# Designing a Minibinder Against L-Dopachrome Isomerase

How does a small helical protein grip a surface that mixes opposite charges with small nonpolar patches? This site on L-dopachrome isomerase poses that problem: its two helices present glutamates, arginines and a lysine alongside alanines and exposed backbone groups.

Target sequence: MLCGARGHSAPTMPTTMPSAASSSASCEEGPLSALPGDPSIILNTNVTIPPGEKRALAKALSAAVASCLGKPESYVAVCINDGNADGMIFGGSDEPCALACVYSLGAINKTNNEKLSAEVARLLQETCDVAPNRYYVNFFDVPRENCGYNGKTFAS

Starting binder: SNVDEQEPVSLLLIGVQFLMHQHGLVTPELKGKAKVMKAYIRRLRFDEARAVHRELMRIVAERA

Co-folded model of the target and the binder:
């Protein structure tokens, strides 16, 4: 789910989630437990992507993660590692391939994962000609205590 | 420099390809035009890439 309209009127807004989900003791000392989770995607590929196209792909992946997982885009982190020609194979072959890992505090389920896998497939085919059968997209539901932010965790 | 335009023009391409998907317009004709736009972006020929983008947007608007 990506388009030029994303640059003009991105529909995603940061959520000011209420802190009411926190215990009273947790709320008083660290309100991070009241924040929505911060999803991320790390994409590795052996294809070299021109710098401006790579920045565009990163923004497109950010919007796709937000849309597919139902999270505010302002909380999404994206990292693209491209051009690893000598260090990546898939199925014994160094033809164009990738490996993606998606991390999220919740929202990891069959429906959302299938939507995001499909969006990644479209984006990689269109931007760098990596076929959808040449990589895995791995989805990780991360406990809040296992995600650090601002010197604390999201369980703080 | 012309490299500074690569990102915004690439976002235009991604955007029109998204619209093509949303409206069921991923046809060989329009995929071919998108490939031409991408080739112009890679050659840093951004005025030509924008011209292809305008044509793609006109077609999508007409057929959507």
């Amino acid at each position: 789910m990506l388009c030029g309209a994303r640059g003009h009127s991105a529909p995603t807004m940061p959520t000011t989630m209420p802190s009411a989900a926190s215990s009273s003791a947790s709320c008083e000392e660290g309100p991070l437990s009241a924040l929505p989770g911060d999803p991320s995607i790390i994409l590795n590929t052996n294809v070299t992507i021109p710098p401006g196209e790579k920045r565009a792909l990163a923004k497109a992946l950010s919007a796709a993660v937000a849309s597919c997982l139902g999270k505010p885009e302002s909380y999404v982190a994206v990292c693209i590692n491209d051009g690893n020609a000598d260090g990546m194979i898939f199925g014994g072959s160094d033809e164009p391939c990738a490996l993606a890992c998606v991390y999220s505090l919740g929202a990891i389920n069959k429906t959302n994962n299938e939507k995001l896998s499909a969006e990644v497939a479209r984006l990689l085919q269109e931007t760098c000609d990596v076929a959808p059968n040449r990589y895995y997209v791995n989805f990780f539901d991360v406990p809040r205590e296992n995600c650090g932010y601002n010197g604390k965790t999201f369980a703080s | 420099s012309n490299v500074d335009e690569q990102e915004p023009v690439s976002l235009l391409l991604i955007g029109v390809q998204f619209l093509m998907h949303q409206h069921g317009l991923v046809t060989p004709e329009l995929k071919g035009k998108a490939k031409v736009m991408k080739a112009y972006i890679r050659r840093l020929r951004f005025d030509e890439a924008r011209a292809v983008h305008r044509e793609l947007m006109r077609i999508v608007a007409e057929r959507a």

All structures and binding effects here are computed predictions, not measurements. Each trial mutates the reference, meaning the best design so far, and is compared with it.

## Trial 1: Glu7Trp and Lys38Asn

On the binder's first helix, Glu7 forms salt bridges with target Arg55 and Lys59. On its second, Lys38 hydrogen-bonds to the backbone of target Glu126 and Thr127. Do these mutations help or hurt?

Result: They hurt predicted binding badly. The variant has no reliable placement, plausibly because tryptophan lacks the charge and asparagine the reach, though their effects cannot be separated.

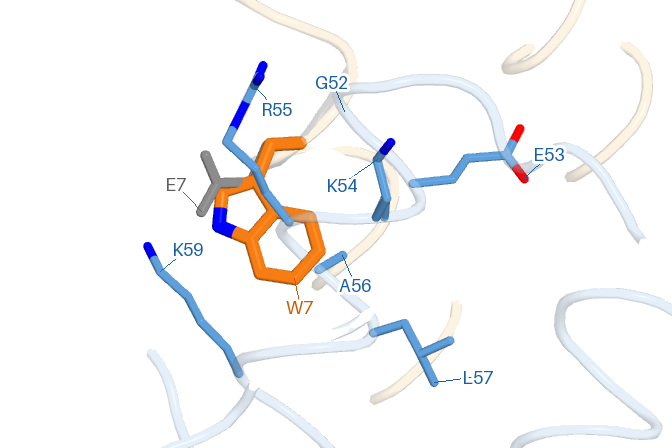
Glu7Trp overlaid on the reference pose near target Arg55 and Lys59, with the old side chain gray, the new one orange and target residues blue. In every panel, a dashed line is a polar contact in that particular model; the description keeps to bonds found in a majority of the models.

## Trial 2: Leu19Tyr and Arg45Gln

Binder Leu19, on the first helix, and Arg45, in a loop, make no lasting target contact. How does binding shift, if at all?

Result: It shifts upward in the prediction, and both mutations enter the reference. Neither new residue engages the target, so contacts do not explain the gain.

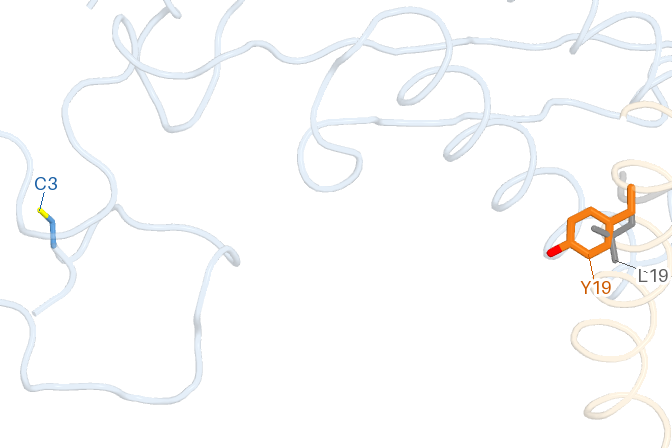
Leu19Tyr, shown with target Cys3.

## Trial 3: Gln17Asp and Phe18Leu

On the binder's first helix, Gln17 rests against target Glu126, and Phe18 against target Arg122. Is binding preserved?

Result: No, predicted binding is greatly reduced. No dependable complex emerges. Aspartate may repel Glu126, although the leucine could also contribute.

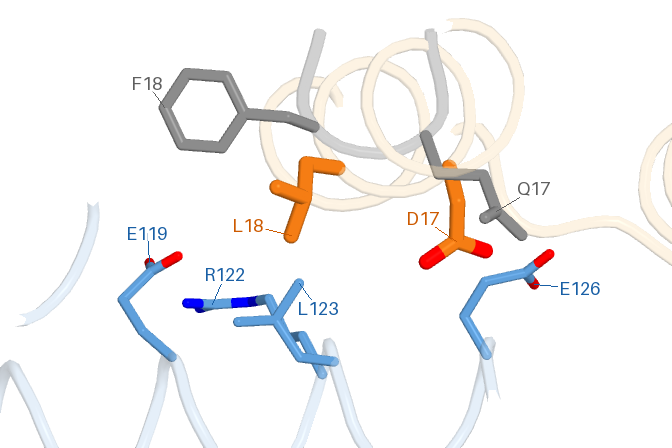
Gln17Asp and Phe18Leu near target Arg122 and Glu126.

## Trial 4: Lys35Ala

Binder Lys35 sits on the second helix without a steady target partner. Tighter or looser binding after trimming it?

Result: Neither, really, as modelled. Alanine also stays out of contact, suggesting that this lysine contributes little. The reference stands.

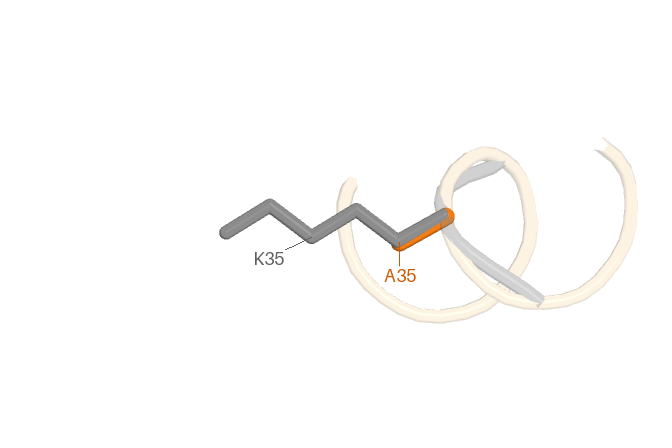
Lys35Ala, with the old binder overlaid on the new pose and no target residue nearby.

## Trial 5: Gln17Phe and Phe18Ala

Binder Gln17 and Phe18 touch target Glu126 and Arg122, respectively. Is binding better with the aromatic ring moved to position 17, or not?

Result: Not better; predicted binding is about unchanged, and neither mutation is kept. Phe17 lies against Glu126, while Ala18 loses Arg122. One change may offset the other.

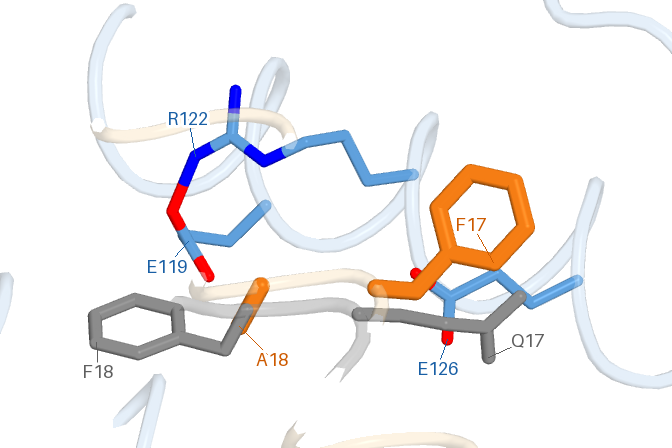
Gln17Phe and Phe18Ala near target Arg122 and Glu126.

## Trial 6: Gln6Asn

Binder Gln6, on the first helix, hydrogen-bonds to the backbone of target Gly52 and nestles against Gly52 and Glu53. Does shortening it help or hurt?

Result: It hurts severely in the prediction, leaving the binder's position uncertain. Asparagine keeps the amide but is one carbon shorter, probably too short for that hydrogen bond.

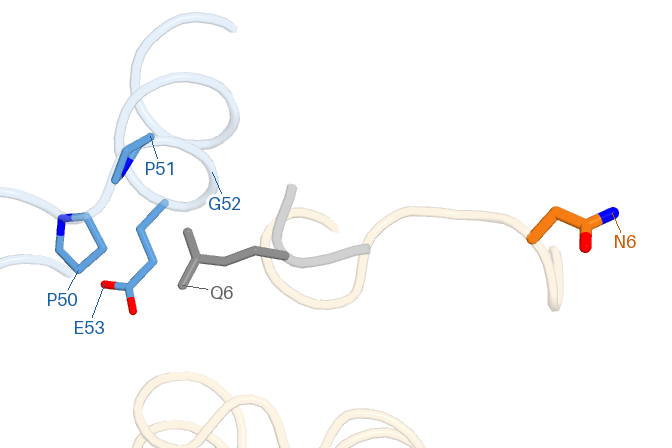
Gln6Asn overlaid on the reference pose near target Gly52 and Glu53.

## Trial 7: Leu44Phe

Binder Leu44 occupies a loop and has no regular target contact. Which way, if any, does binding shift with phenylalanine?

Result: Computed binding shifts upward, and Phe44 joins the reference. It makes no steady contact itself, but binder Val3 now meets target Pro51 and Arg55. The larger ring may adjust how the binder sits.

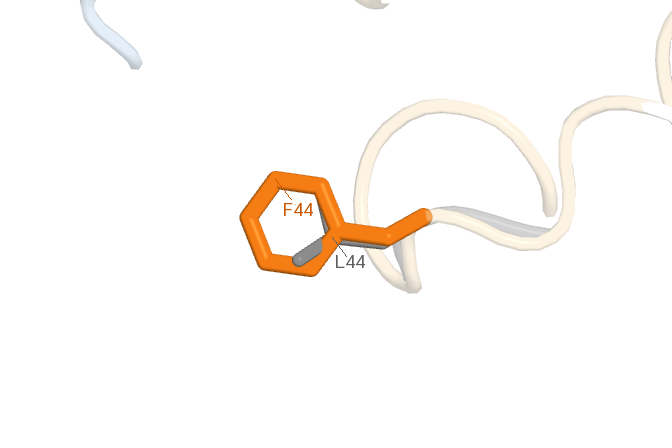
Leu44Phe, with no target residue close enough to show.

## Trial 8: Leu11Asn

Binder Leu11, on the first helix, covers target Ala56 and Lys59. Is binding preserved with asparagine?

Result: No, it is predicted to fall sharply. Asn11 only grazes Ala56, and binder Val3 and Lys38 lose their packing against target Arg55 and Thr127, respectively. A polar amide seems poorly suited to covering alanine's methyl group.

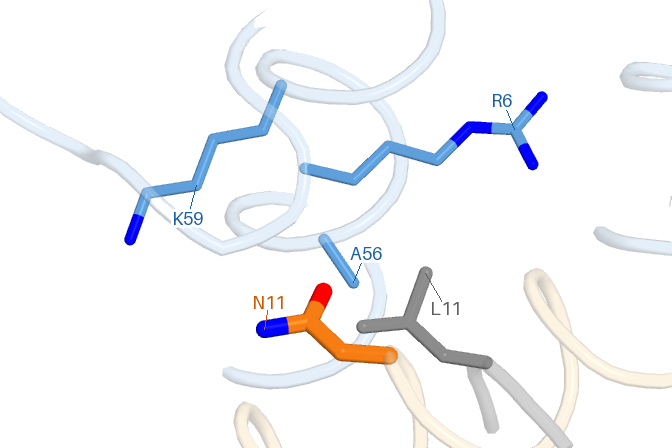
Leu11Asn near target Ala56 and Lys59.

## Trial 9: Phe18Lys

Binder Phe18 leans on target Arg122. Tighter or looser binding with lysine there?

Result: Much looser, as modelled. Lys18 still touches Arg122, but binder Val3 and Asp4 lose contacts with target Arg55, and binder Lys38 loses its hydrogen bond to target Thr127. In this sequence, the mutation appears to unsettle distant parts of the interface.

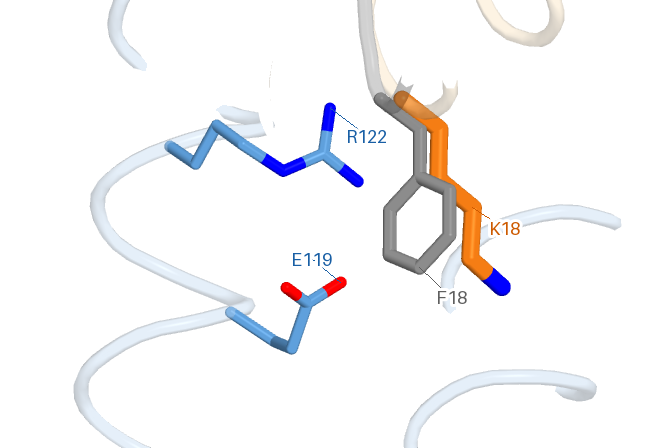
Phe18Lys near target Glu119 and Arg122.

## Trial 10: Lys38Tyr

Binder Lys38 reaches the backbone of target Glu126 and Thr127, near a helix's end. Is binding better with tyrosine, or not?

Result: Not better; it is predicted to be far worse, with no convincing bound arrangement. Lysine's flexible, positive tip probably suits the exposed carbonyl oxygens better than a rigid phenol does.

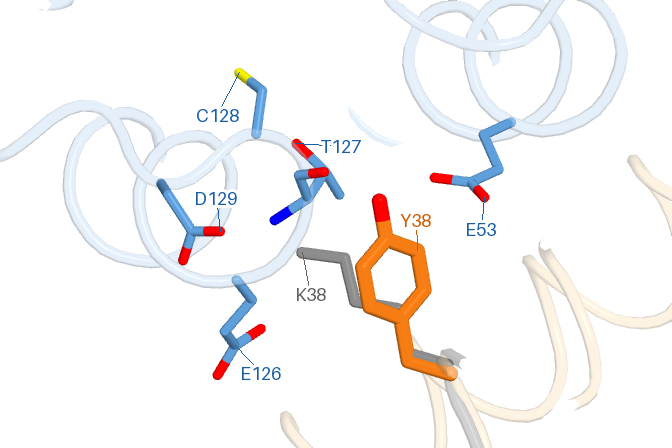
Lys38Tyr overlaid on the reference pose near target Glu126 and Thr127.

## Trial 11: Arg43Lys and Glu48Lys

Binder Arg43 and Glu48, on the second and third helices, lack steady target partners. Do lysines here help or hurt?

Result: Neither, by prediction, so the reference stays. Both lysines remain out of contact, and binder Lys38 loses its packing against target Thr127 at little apparent cost.

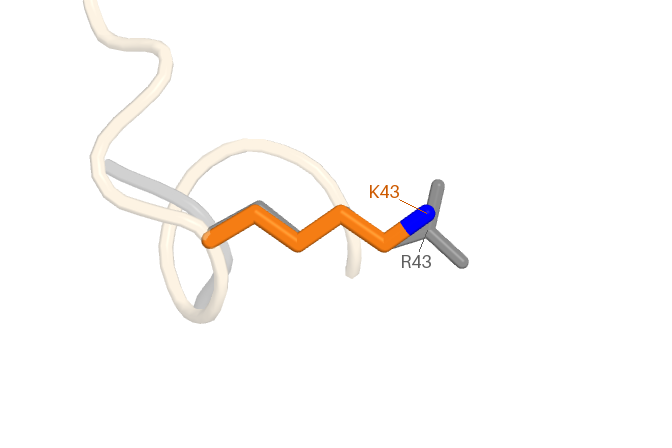
Arg43Lys, with no target residue nearby.

## Trial 12: Phe18Lys and Glu55Asp

Binder Phe18 contacts target Arg122, while binder Glu55, on the third helix, has no lasting target contact. How does binding shift?

Result: It shifts steeply downward in the prediction. The complex is too uncertain to read contacts from. Phe18Lys alone fares similarly, so Asp55 need not be responsible.

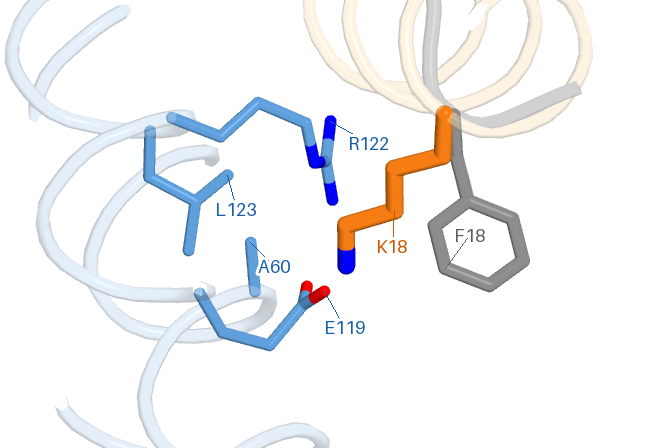
Phe18Lys overlaid on the reference pose near target Glu119 and Arg122.

## Trial 13: Tyr19Glu

Binder Tyr19 does not consistently touch the target. Is binding preserved with glutamate?

Result: No, expected binding is greatly reduced, and no trustworthy placement emerges. Direct contacts offer no explanation, though the charge might disturb the binder's own structure.

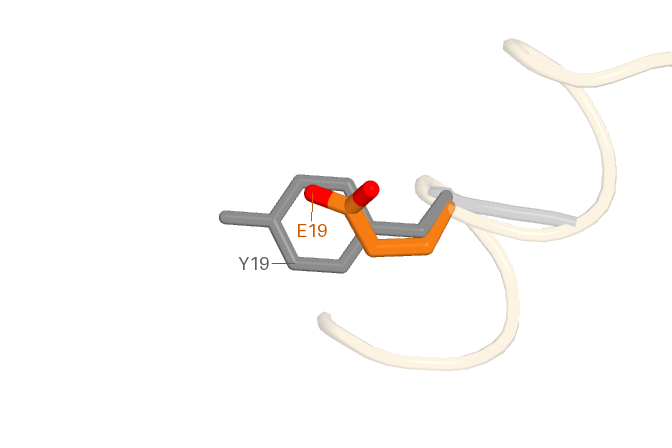
Tyr19Glu overlaid on the reference pose, with no target residue nearby.

## Trial 14: Phe18Lys and Tyr19Glu

Of these binder neighbours, only Phe18 touches the target, at Arg122. Tighter or looser binding when both change?

Result: Looser in the prediction, though less so than with either mutation alone. Lys18 meets Arg122, and Glu19 stays off the target. The adjacent opposite charges may partly compensate for each other.

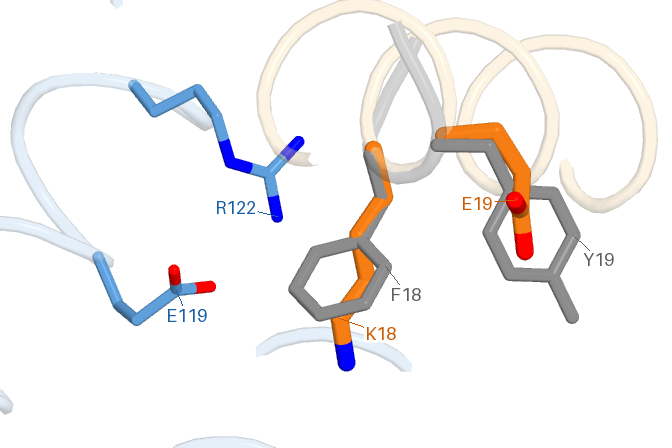
Phe18Lys and Tyr19Glu, shown with target Glu119 and Arg122.

## Trial 15: Val26Ala

Binder Val26 lies in a loop with no persistent target contact. Is binding better with alanine, or not?

Result: Not better; computed binding is essentially unchanged, and the reference keeps valine. Ala26 likewise stays clear of the target.

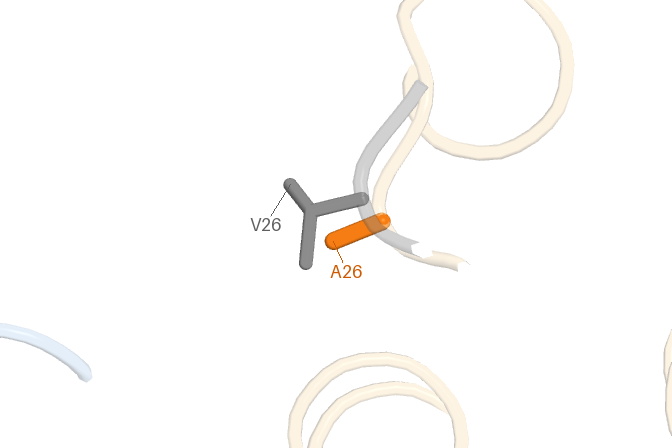
Val26Ala, with no target residue close enough to show.

## Trial 16: Pro8Lys and Phe18Lys

Binder Pro8 sits in the first helix without a target partner, while Phe18 rests on target Arg122. Do two lysines help or hurt?

Result: They help predicted binding greatly, and both enter the reference. Lys18 keeps the Arg122 contact, and Lys8 makes no steady contact. Since Phe18Lys alone harms the same reference, Pro8Lys makes the difference in this pairing. Replacing proline may steady the helix, but Pro8Lys is untested alone.

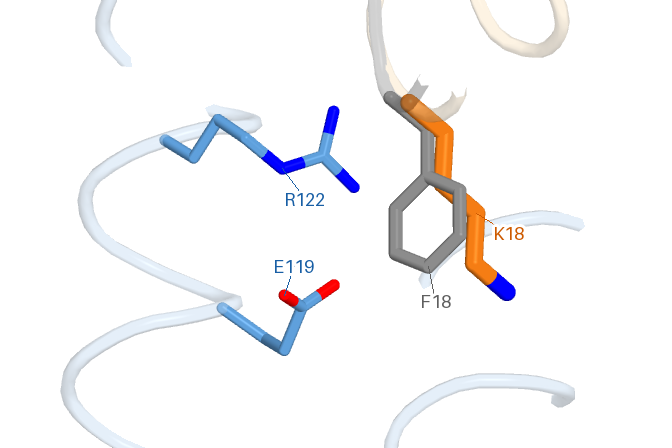
Phe18Lys near target Glu119 and Arg122.

## Trial 17: Ile14Tyr and Gln17Arg

On the binder's first helix, Ile14 fits against target Ala56 and Ala60, and Gln17 against target Glu126. How does binding shift with larger residues?

Result: Predicted binding shifts far downward, with no well-defined complex. Tyrosine may crowd the alanine patch, although arginine could share the blame.

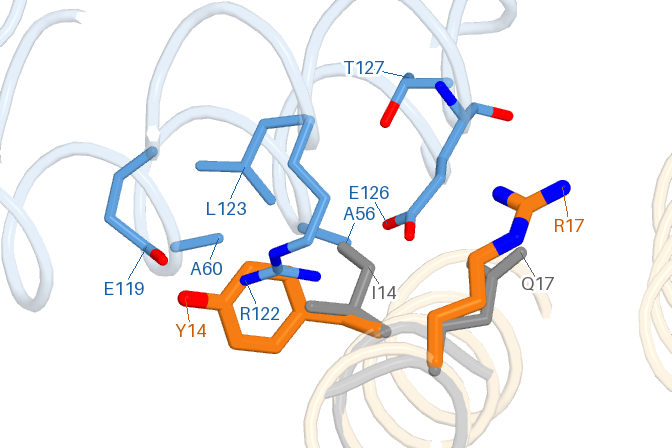
Ile14Tyr and Gln17Arg overlaid on the reference pose near target Ala56, Ala60 and Glu126.

## Trial 18: Val3Phe and Lys18Ser

Binder Val3, early in the first helix, touches target Pro51 and Arg55, while binder Lys18 touches target Arg122. Is binding preserved?

Result: No, predicted binding is reduced, and the reference stands. Phe3 keeps Pro51 but trades packing against Arg55 for a backbone hydrogen bond, while Ser18 scarcely reaches Arg122. Lost packing at either position could explain the decline.

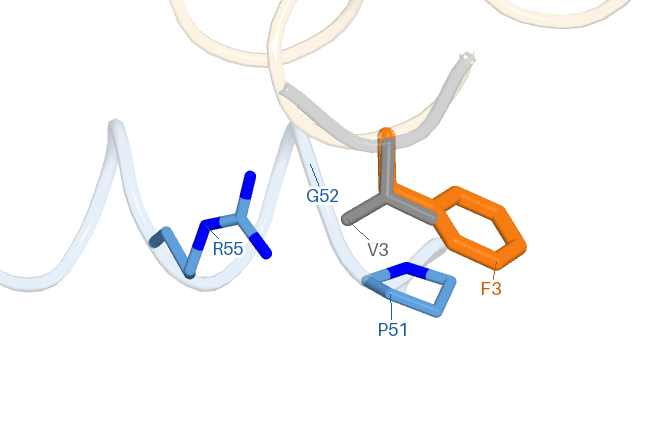
Val3Phe near target Pro51, Gly52 and Arg55.

## The final design and what the target wants

The best design comes from trial 16 and carries Pro8Lys, Phe18Lys, Leu19Tyr, Leu44Phe and Arg45Gln. Its predicted binding is far better than the starting binder's, and its interface is confidently modelled.

Final binder: SNVDEQEKVSLLLIGVQKYMHQHGLVTPELKGKAKVMKAYIRRFQFDEARAVHRELMRIVAERA

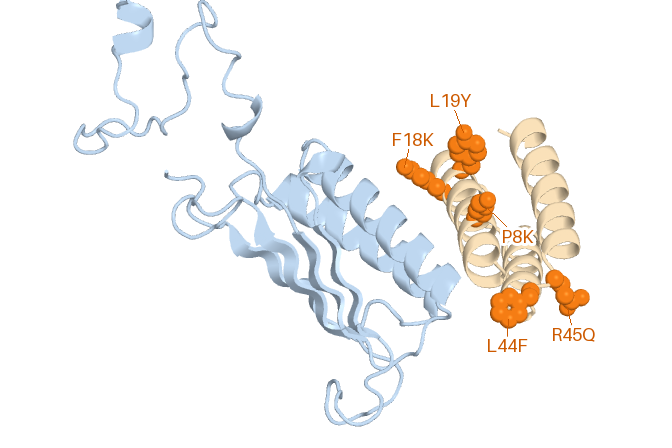
The final complex, with the target pale blue, the binder pale orange and side chains that differ from the start as orange spheres.

The predictions favor aliphatic binder residues, Leu11 and Ile14, over the target's alanine patch, surrounded by polar side chains with enough reach. Binder Gln6 bonds to the target backbone at Gly52, and binder Lys38 does so at Glu126 and Thr127. The binder's acidic Asp4 and Glu7 meet the target's basic Arg55 and Lys59 patch, while binder Arg42, never mutated, pairs with target Glu53. At the edges, binder Val3 covers target Pro51, and binder Gln17, Lys18 and His21 lie along target Arg122 and Glu126.

Away from the interface, the predictions favor Phe44, Tyr19 together with Gln45, and Lys8 together with the contacting Lys18. They disfavor shortening Gln6, putting asparagine at 11, tyrosine at 38 or glutamate at 19, and introducing Lys18 while Pro8 remains.